Substitutions in a helical minibinder against a LysR-family regulator

A lone tryptophan stood out among the leucines, methionines and alanines of the largely helical site studied here. It belonged to the target, a LysR-family DNA-binding transcriptional regulator from Alphaproteobacteria, whose sequence below may represent just one domain. The binder was an 82-residue miniprotein that met this site with two helices. All structures and binding effects described here came from prediction rather than measurement.

Target sequence: MQLRALRYFVTLAREEHFARAADACGITQPTLSSALAALEGQLGKRLVERDRRYIGLTAEGRAMLPWAQQLLAAHEGMVHAVEVLDGPLRGEFRLGAIPAAMPCVGRFTEALLQAHAGMTLSVRSLTSREIVHAIEAFEIDAGITYLDHERPANVIAVPLYAERYVFVTAAGKRRARGGMSWEDVARHPLCLLHQGMQNRRILDGLLSGHGLSVTPRATADSYIALLAMVRSARLATVMPDRYVALIEGADWASIHPIAMDTPVSRIAVIVADRAPLNPNAAAALNCARGIATGID

Starting binder: GRRRESREERRRELRERIERMREVLAWFRYMLYVLKRIIDEARRNNGNRRIALFFLELYNEVQRYYDKLEREHRRLVRELRS

A model of the two together, with the target as the first chain:
């Protein structure tokens, strides 16, 4: 009971909207507002500022938020640990993955659900920075992201594979013998991920190291959108090789190796580095270790 | 054969339960640690007595449950030794 009002506060701070927070908590907006007011009364401090709608956190609200998040996460871990005493893991597993790692979500899903029949899985497509933030805020149980560039702090990581790139063009182009150079790639009409994404920053850095700079004809936040642009607008893109299986046998695309080694970027499962380890986080690490052993 | 396998299976199950209980106790200790930090910070900053009391009451409730679970864990350990 005492923690319910803290949950409402944290949810309100996340949603920044009373109606959305009430929906997320499964209550009415008046119930949320009343519970928040009661909490503030008990604490002797206002936590939120409002004028008929959410405006923001007070200074006290900003200080309180990380304490409330830690306490609620500790409580969730405690409840899950007690539930494991009485039976197998149950409930929703929350996974965040970068767009480049989406093909490996299938293997993670298989491993998790086979090991834990009582669990469901929710996957969110997130940037690498959003994954780190969501882990710190206890919004996801695990992330799948890069290790070697902008390495996440305060995480336990299990490497899964090394990412490699291929060049994908519309069908009907001659395939380069021995692979494409980066100069050749840069001459094509490109569609690429947004500049705010780590994959794009890695690519831009690689091109800059070759004295190259590109202005793509289109940008997107998913590789599926980029593949659609290749198919329908006959643009070209650079993408992770693990996506190749999705377009194997497609008559609308040509796949070209790149002649020089791309930078090695390791993809890993990450969880928060804290003791005790949340049971969902422990399950994620066990699944990741099994996947890494089974990957050539 | 069968009697030995059944006894060994029971001991393996007891060891697993003891280890799972240890993890539960670790979570209770972590929650108590977080609560103590909050209480100490509240007591230090601006004399927030009501904030400190709010979390202290929760701390005491969690401590009571921890003590019950710790006793059960000790009981399981004794059962394994016998």
């Amino acid at each position: 009971m005492q923690l319910r009002a803290l949950r409402y506060f944290v949810t309100l701070a996340r949603e920044e909207h009373f109606a959305r927070a009430a929906d997320a908590c499964g209550i009415t907006q008046p119930t949320l507002s009343s519970a928040l007011a009661a909490l503030e009364g008990q604490l002797g401090k206002r936590l939120v500022e409002r004028d008929r709608r959410y405006i923001g956190l007070t200074a006290e609200g900003r200080a309180m938020l990380p304490w409330a998040q830690q306490l609620l996460a500790a409580h969730e871990g405690m409840v899950h640990a007690v539930e494991v005493l009485d039976g197998p893991l149950r409930g929703e597993f929350r996974l965040g993955a970068i767009p480049a790692a989406m093909p490996c979500v299938g293997r993670f899903t298989e491993a998790l659900l086979q090991a834990h029949a009582g669990m469901t899985l929710s996957v969110r497509s997130l940037t690498s920075r959003e994954i780190v933030h969501a882990i710190e805020a206890f919004e996801i149980d695990a992330g799948i992201t890069y290790l070697d560039h902008e390495r996440p702090a305060n995480v336990i990581a299990v490497p899964l594979y090394a990412e490699r790139y291929v060049f994908v063009t519309a069908a009907g182009k001659r395939r380069a013998r021995g692979g494409m150079s980066w100069e050749d790639v840069a001459r094509h009409p490109l569609c690429l991920l947004h500049q705010g994404m780590q994959n794009r920053r890695i690519l831009d850095g690689l091109l800059s190291g070759h004295g190259l700079s590109v202005t793509p004809r289109a940008t997107a936040d998913s590789y599926i959108a980029l593949l659609a642009m290749v198919r329908s607008a006959r643009l070209a893109t650079v993408m992770p090789d693990r996506y190749v299986a999705l377009i194997e046998g497609a008559d609308w695309a040509s796949i070209h190796p790149i002649a020089m080694d791309t930078p090695v970027s390791r993809i890993a499962v990450i969880v928060a580095d804290r003791a005790p380890l949340n049971p969902n986080a422990a399950a994620a690490l066990n699944c990741a270790r099994g996947i890494a052993t089974g990957i050539d | 054969g069968r009697r030995r396998e059944s006894r060994e299976e029971r001991r393996r199950e007891l060891r697993e339960r003891i280890e799972r209980m240890r993890e539960v106790l670790a979570w209770f200790r972590y929650m108590l640690y977080v609560l103590k930090r909050i209480i100490d910070e509240a007591r230090r900053n601006n004399g927030n007595r009501r904030i400190a009391l709010f979390f202290l009451e929760l701390y005491n409730e969690v401590q009571r449950y921890y003590d019950k679970l710790e006793r059960e864990h000790r009981r399981l350990v004794r059962e394994l030794r016998s």

Each round altered the parent sequence, meaning the best design up to that point, and was judged against it.

Round 1. Where p.Met21Ile + p.Arg37His was made, predicted affinity slipped. Both positions lay in the binder's first helix. Ile21 rested against target Leu85 as methionine had, but His37 gave up the arginine's hydrogen bond to target Gln70 and found no lasting partner. Histidine's shorter reach may have been the problem, although the two substitutions were not tested separately. The starting design remained the parent.

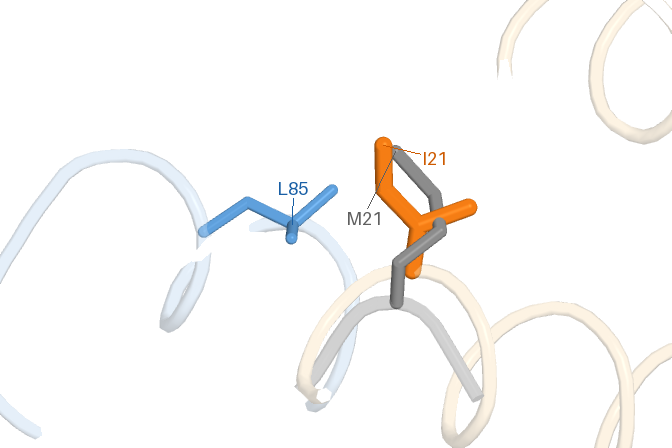
Binder substitution p.Met21Ile beside target Leu85, with the old side chain in gray, the new one in orange and target residues in blue. In every panel, a dashed line is a polar contact in that particular model; the text follows the consensus of the predictions, so the two can differ.

Round 2. Our calculations indicated that p.Ala42Phe favored complex formation with the target. The alanine, late in the first helix, had made no sustained contact, whereas the phenylalanine reached target Met64. Binder Ile38 also picked up target Leu71, and the backbone of binder Gly47 formed a hydrogen bond with target Lys45. Methionine's flexible, nonpolar side chain suits an aromatic ring, so the gain plausibly came from covering hydrophobic surface that alanine had left unused. Phe42 was carried forward.

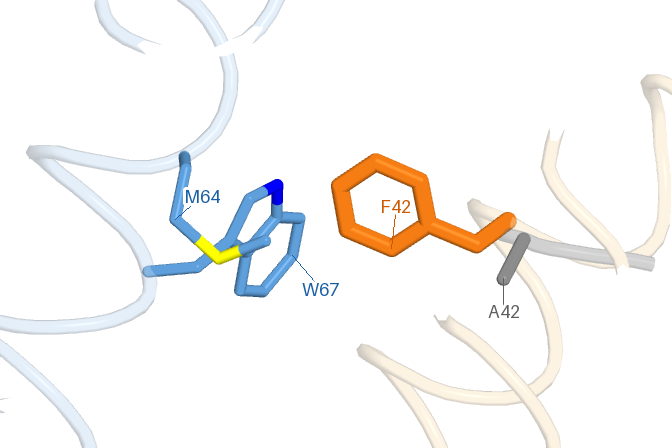
Binder substitution p.Ala42Phe with target Met64 and Trp67.

Round 3. With p.Arg50Glu, the binder was expected to bind less tightly. Arg50, in the second helix, had hydrogen-bonded to the backbone of target Gly41 and lain against Gly44, where a target helix ends. Glutamate only grazed target Leu43. The end of a helix exposes carbonyl oxygens that welcome a positively charged donor, and an acidic side chain probably could not serve them. Arg50 was retained.

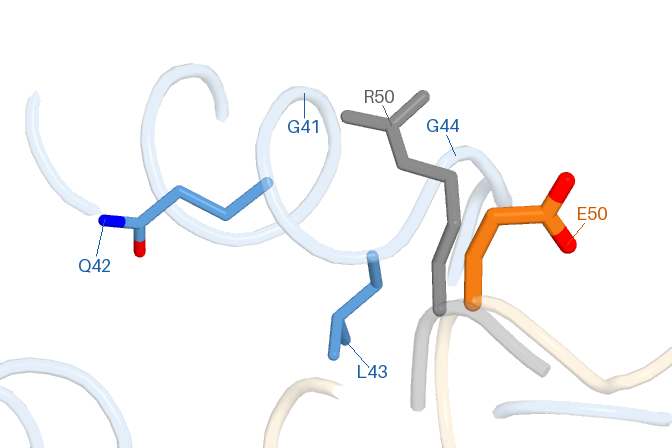
Binder substitution p.Arg50Glu with target Gly41, Gln42, Leu43 and Gly44.

Round 4. The substitution p.Arg17Ile left a weaker binder in the model. Arg17, in the first helix, had hydrogen-bonded to the backbone of target Leu85, which isoleucine merely brushed. Several nonpolar contacts also disappeared, including that of binder Trp27 with target Ala81. A short hydrocarbon side chain cannot donate a hydrogen bond, and the loss may have loosened this end of the interface. The parent stood.

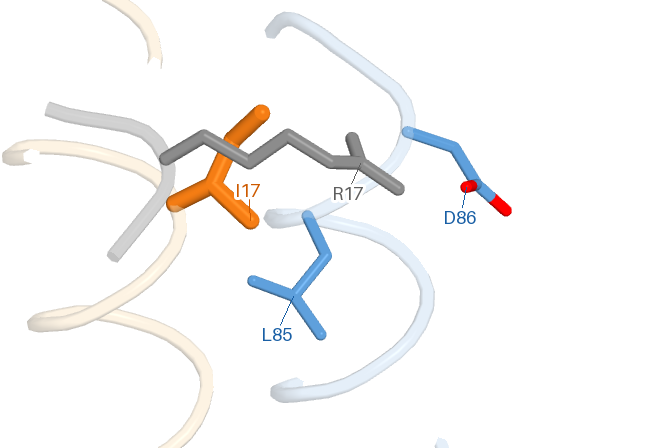
Binder substitution p.Arg17Ile with target Leu85 and Asp86.

Round 5. Versus the parent sequence, the p.Phe28Trp variant was predicted to be the weaker binder. Either ring at this first-helix position lay against target Met78. Binder Met31 and Val62 gained contact with target Met1, but binder Arg20, Ile51 and Phe54 lost target Val84, Met64 and Gln2, respectively. The bulkier indole may have shifted the binder without finding a new partner of its own. Phe28 stayed.

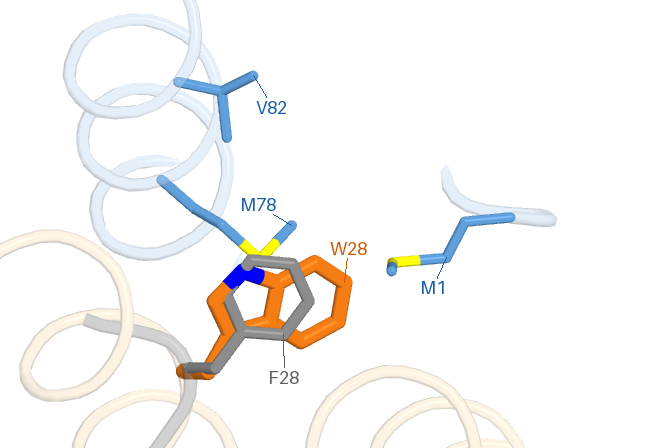
Binder substitution p.Phe28Trp with target Met1, Met78 and Val82.

Round 6. For p.Leu58His, the model indicated essentially unaltered binding. Leucine in the second helix had touched target Leu3, while histidine leaned on target Met1 instead, and binder Ile51 lost target Met64. Exchanging one neighbor for another near the target's amino terminus apparently made little difference. With no gain, the parent kept Leu58.

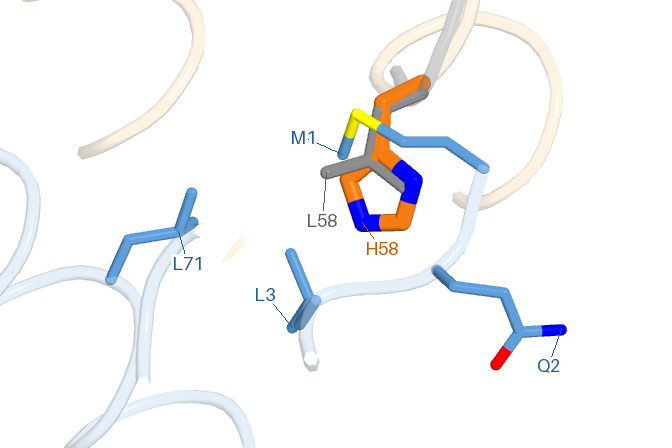
Binder substitution p.Leu58His with target Met1, Gln2, Leu3 and Leu71.

Round 7. Where p.Leu35Phe was introduced, computed affinity fell. This first-helix position contacted target Leu71 both before and after. As in round 5, binder Met31 and Val62 gained target Met1, while the second helix lost ground: its Ile51, Phe54 and Phe55 parted from target Met64, Gln2 and Leu6, respectively. Leucine probably filled the space already, leaving a rigid ring to displace its neighbors. The substitution was discarded.

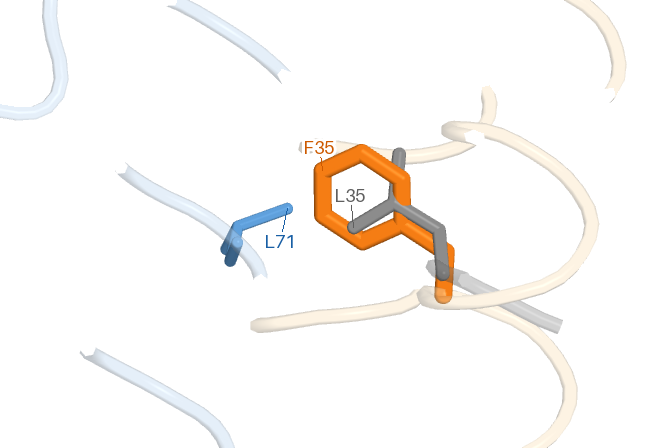
Binder substitution p.Leu35Phe with target Leu71.

Round 8. According to the calculations, p.Val34Ile + p.Ile38Ala favored the complex. These positions sat one turn apart in the first helix. Ile34 kept valine's contacts with target Gln70 and Leu71 and added Trp67, while Ala38 stayed against Trp67 but let go of Leu71. In the second helix, Ile51 gained target Glu60, and Phe54 replaced Phe55 against target Leu6. Redistributing bulk may have seated the helix better around the broad tryptophan ring, though neither substitution could be credited alone. Both entered the parent sequence.

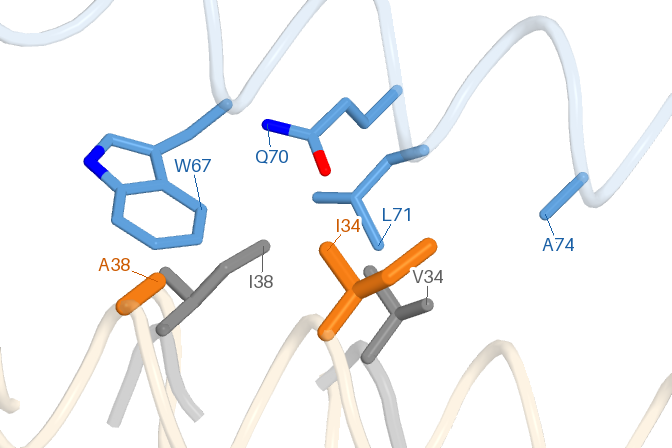
Binder substitutions p.Val34Ile + p.Ile38Ala with target Trp67, Gln70, Leu71 and Ala74.

Round 9. With p.Gly47Gln, the binder was expected to bind about as tightly as before. This residue, in the loop between the binder's helices, hydrogen-bonded to target Lys45 through its backbone in both versions. A main-chain bond can survive a change of side chain, which likely explained the tolerance. Gly47 was kept.

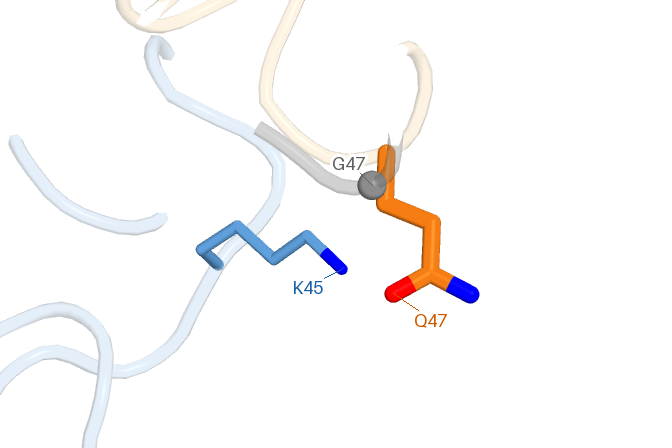
Binder substitution p.Gly47Gln with target Lys45.

Round 10. Making p.Trp27Ile yielded a weaker predicted binder. From the first helix, Trp27 had spanned target Ala74, Gly77 and Met78 on a helix and Arg274, Pro276 and Asn278 in a loop. Isoleucine retained only Met78, and binder Ala26 lost target Pro276. A short, branched side chain seemed unable to bridge helix and loop as a flat ring had. The parent was unchanged.

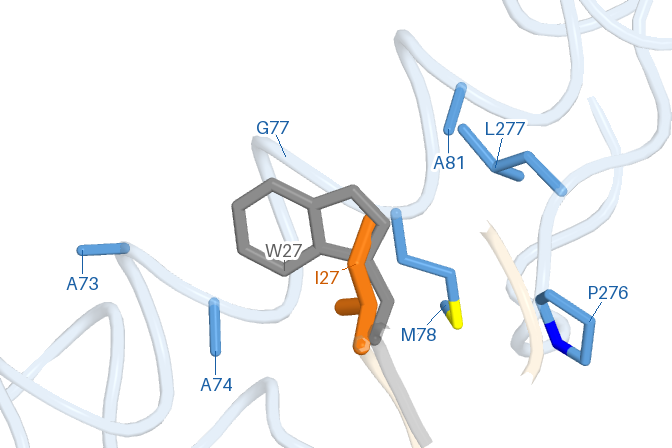
Binder substitution p.Trp27Ile with target Ala74, Gly77, Met78, Pro276 and Leu277 among the surrounding residues.

Round 11. Against the parent sequence, the p.Asn48His variant was modelled as a roughly equal binder. Asparagine in the binder's loop had only skimmed target Lys45 and Glu60, and histidine only skimmed Glu60. The backbone bond from binder Gly47 to target Lys45 vanished at no evident cost, suggesting that the loop contributed little. Asn48 remained.

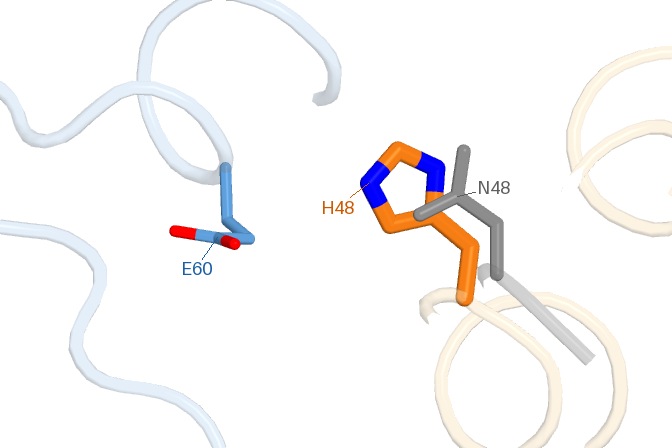
Binder substitution p.Asn48His near target Glu60, with the old binder superimposed on the new pose.

Round 12. The prediction for p.Trp27His was improved binding. Histidine kept the tryptophan's contacts with target Gly77, Met78 and Pro276, gave up Ala74, Arg274 and Asn278, and added Ala81 and a hydrogen bond to the backbone of Leu277. Taken with round 10, this suggested that shape and chemistry mattered more than bulk. A compact, flat ring could still bridge helix and loop while offering a polar nitrogen to the main chain. His27 joined the parent sequence.

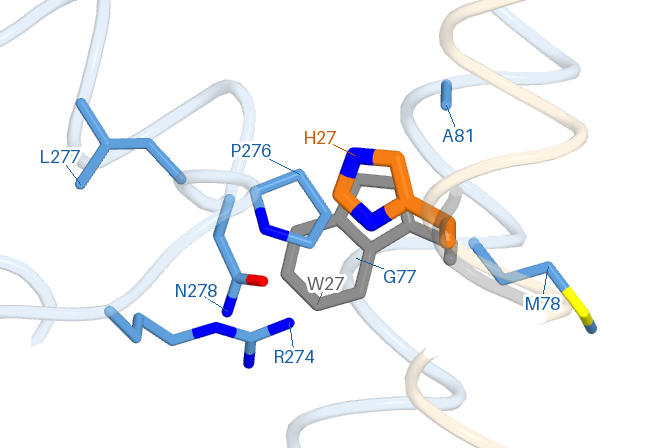
Binder substitution p.Trp27His with target Gly77, Met78, Ala81 and the loop residues Arg274, Pro276, Leu277 and Asn278.

Round 13. Where p.Tyr30Arg + p.Asn48Asp was made, modelled affinity declined. Tyr30, in the first helix, had lain against target Ala74, Arg274 and Pro276. Arginine lost those contacts and placed its positive charge near that of target Arg274. Asp48, in the loop, was as peripheral as asparagine had been, only grazing target Lys45. Lost aromatic packing and charge repulsion offered the likelier explanation, but the pairing left this unproven. Neither substitution was adopted.

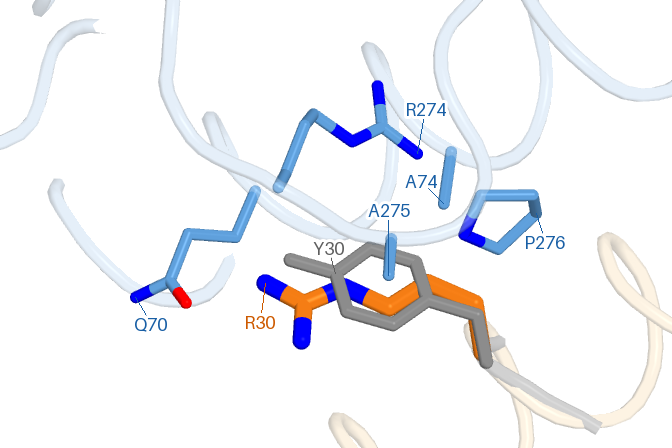
Binder substitution p.Tyr30Arg with target Gln70, Ala74, Arg274, Ala275 and Pro276.

Round 14. Our calculations indicated that p.Ile39Val was about neutral toward complex formation. Neither residue at this first-helix position made lasting contact with the target, consistent with the small effect of removing one carbon. The hydrogen bond from binder His27 to target Leu277 was absent in this model, a caution against crediting that bond alone for round 12. Ile39 stayed.

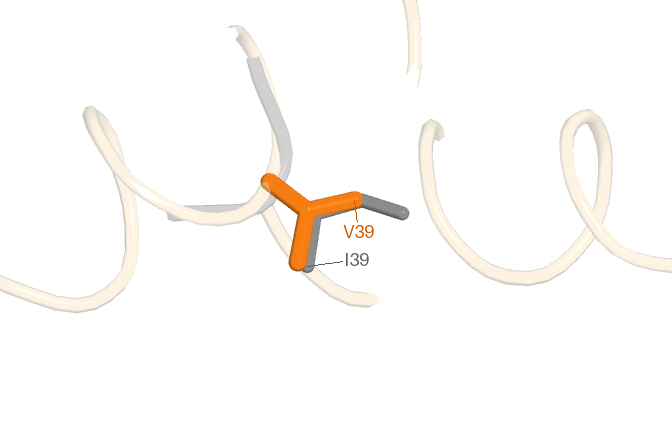
Binder substitution p.Ile39Val, with no target residue near enough to be drawn.

Round 15. With p.Val24Pro, the binder was expected to bind less tightly. Proline preserved valine's contacts with target Ala81 and Val82, but binder His27 lost target Ala81 and binder Met31 lost target Leu71. Proline lacks the amide hydrogen needed for helical bonding, so it may have distorted the first helix and disturbed the following turns. Val24 was retained.

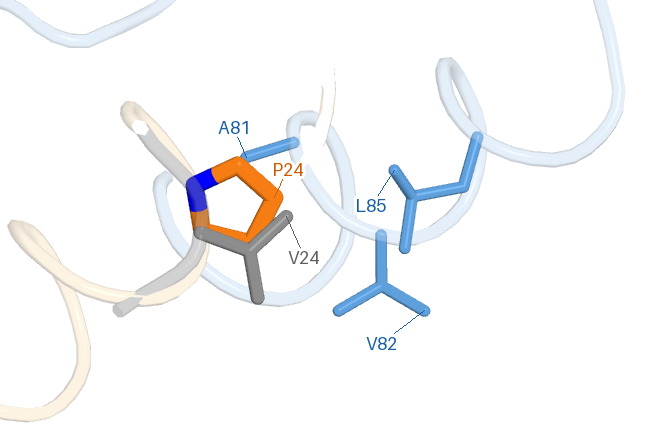
Binder substitution p.Val24Pro with target Ala81, Val82 and Leu85.

The best design overall was the one from round 12, carrying p.Trp27His + p.Val34Ile + p.Ile38Ala + p.Ala42Phe. It was predicted to bind far better than the starting design, and its interface was modelled with confidence.

Final binder: GRRRESREERRRELRERIERMREVLAHFRYMLYILKRAIDEFRRNNGNRRIALFFLELYNEVQRYYDKLEREHRRLVRELRS

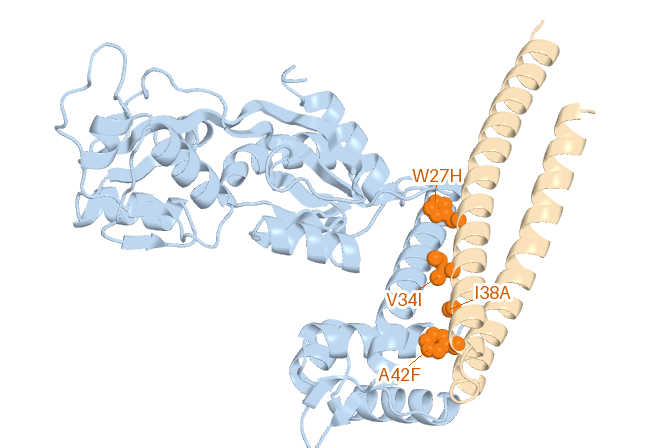
The whole final complex, with the target in pale blue, the binder in pale orange and side chains that differ from the start as orange spheres.

For this target, the predictions favored a well-fitted, mostly nonpolar face on an unbroken first helix. Binder Val24, Phe28, Met31 and Leu35 covered the target stretch from Leu71 to Val82. Flat rings suited the junction with the target loop around Pro276, with histidine preferred at binder position 27 and tyrosine retained at 30. Around target Trp67, the preferred arrangement paired binder Ile34 with a small Ala38 and added an aromatic Phe42 that also reached target Met64. On the second helix, Ile51, Phe54 and Phe55 supplied further hydrophobic contact.

Long hydrogen-bond donors were favored at binder positions 17 and 50, although Arg17 showed no persistent contact in the final model. Positions 39, 47, 48 and 58 tolerated the single substitutions tried. The predictions argued against extra bulk at 28 or 35, isoleucine at 17 or 27, an acid at 50, proline at 24 and, more tentatively, histidine at 37 or a positive charge facing target Arg274.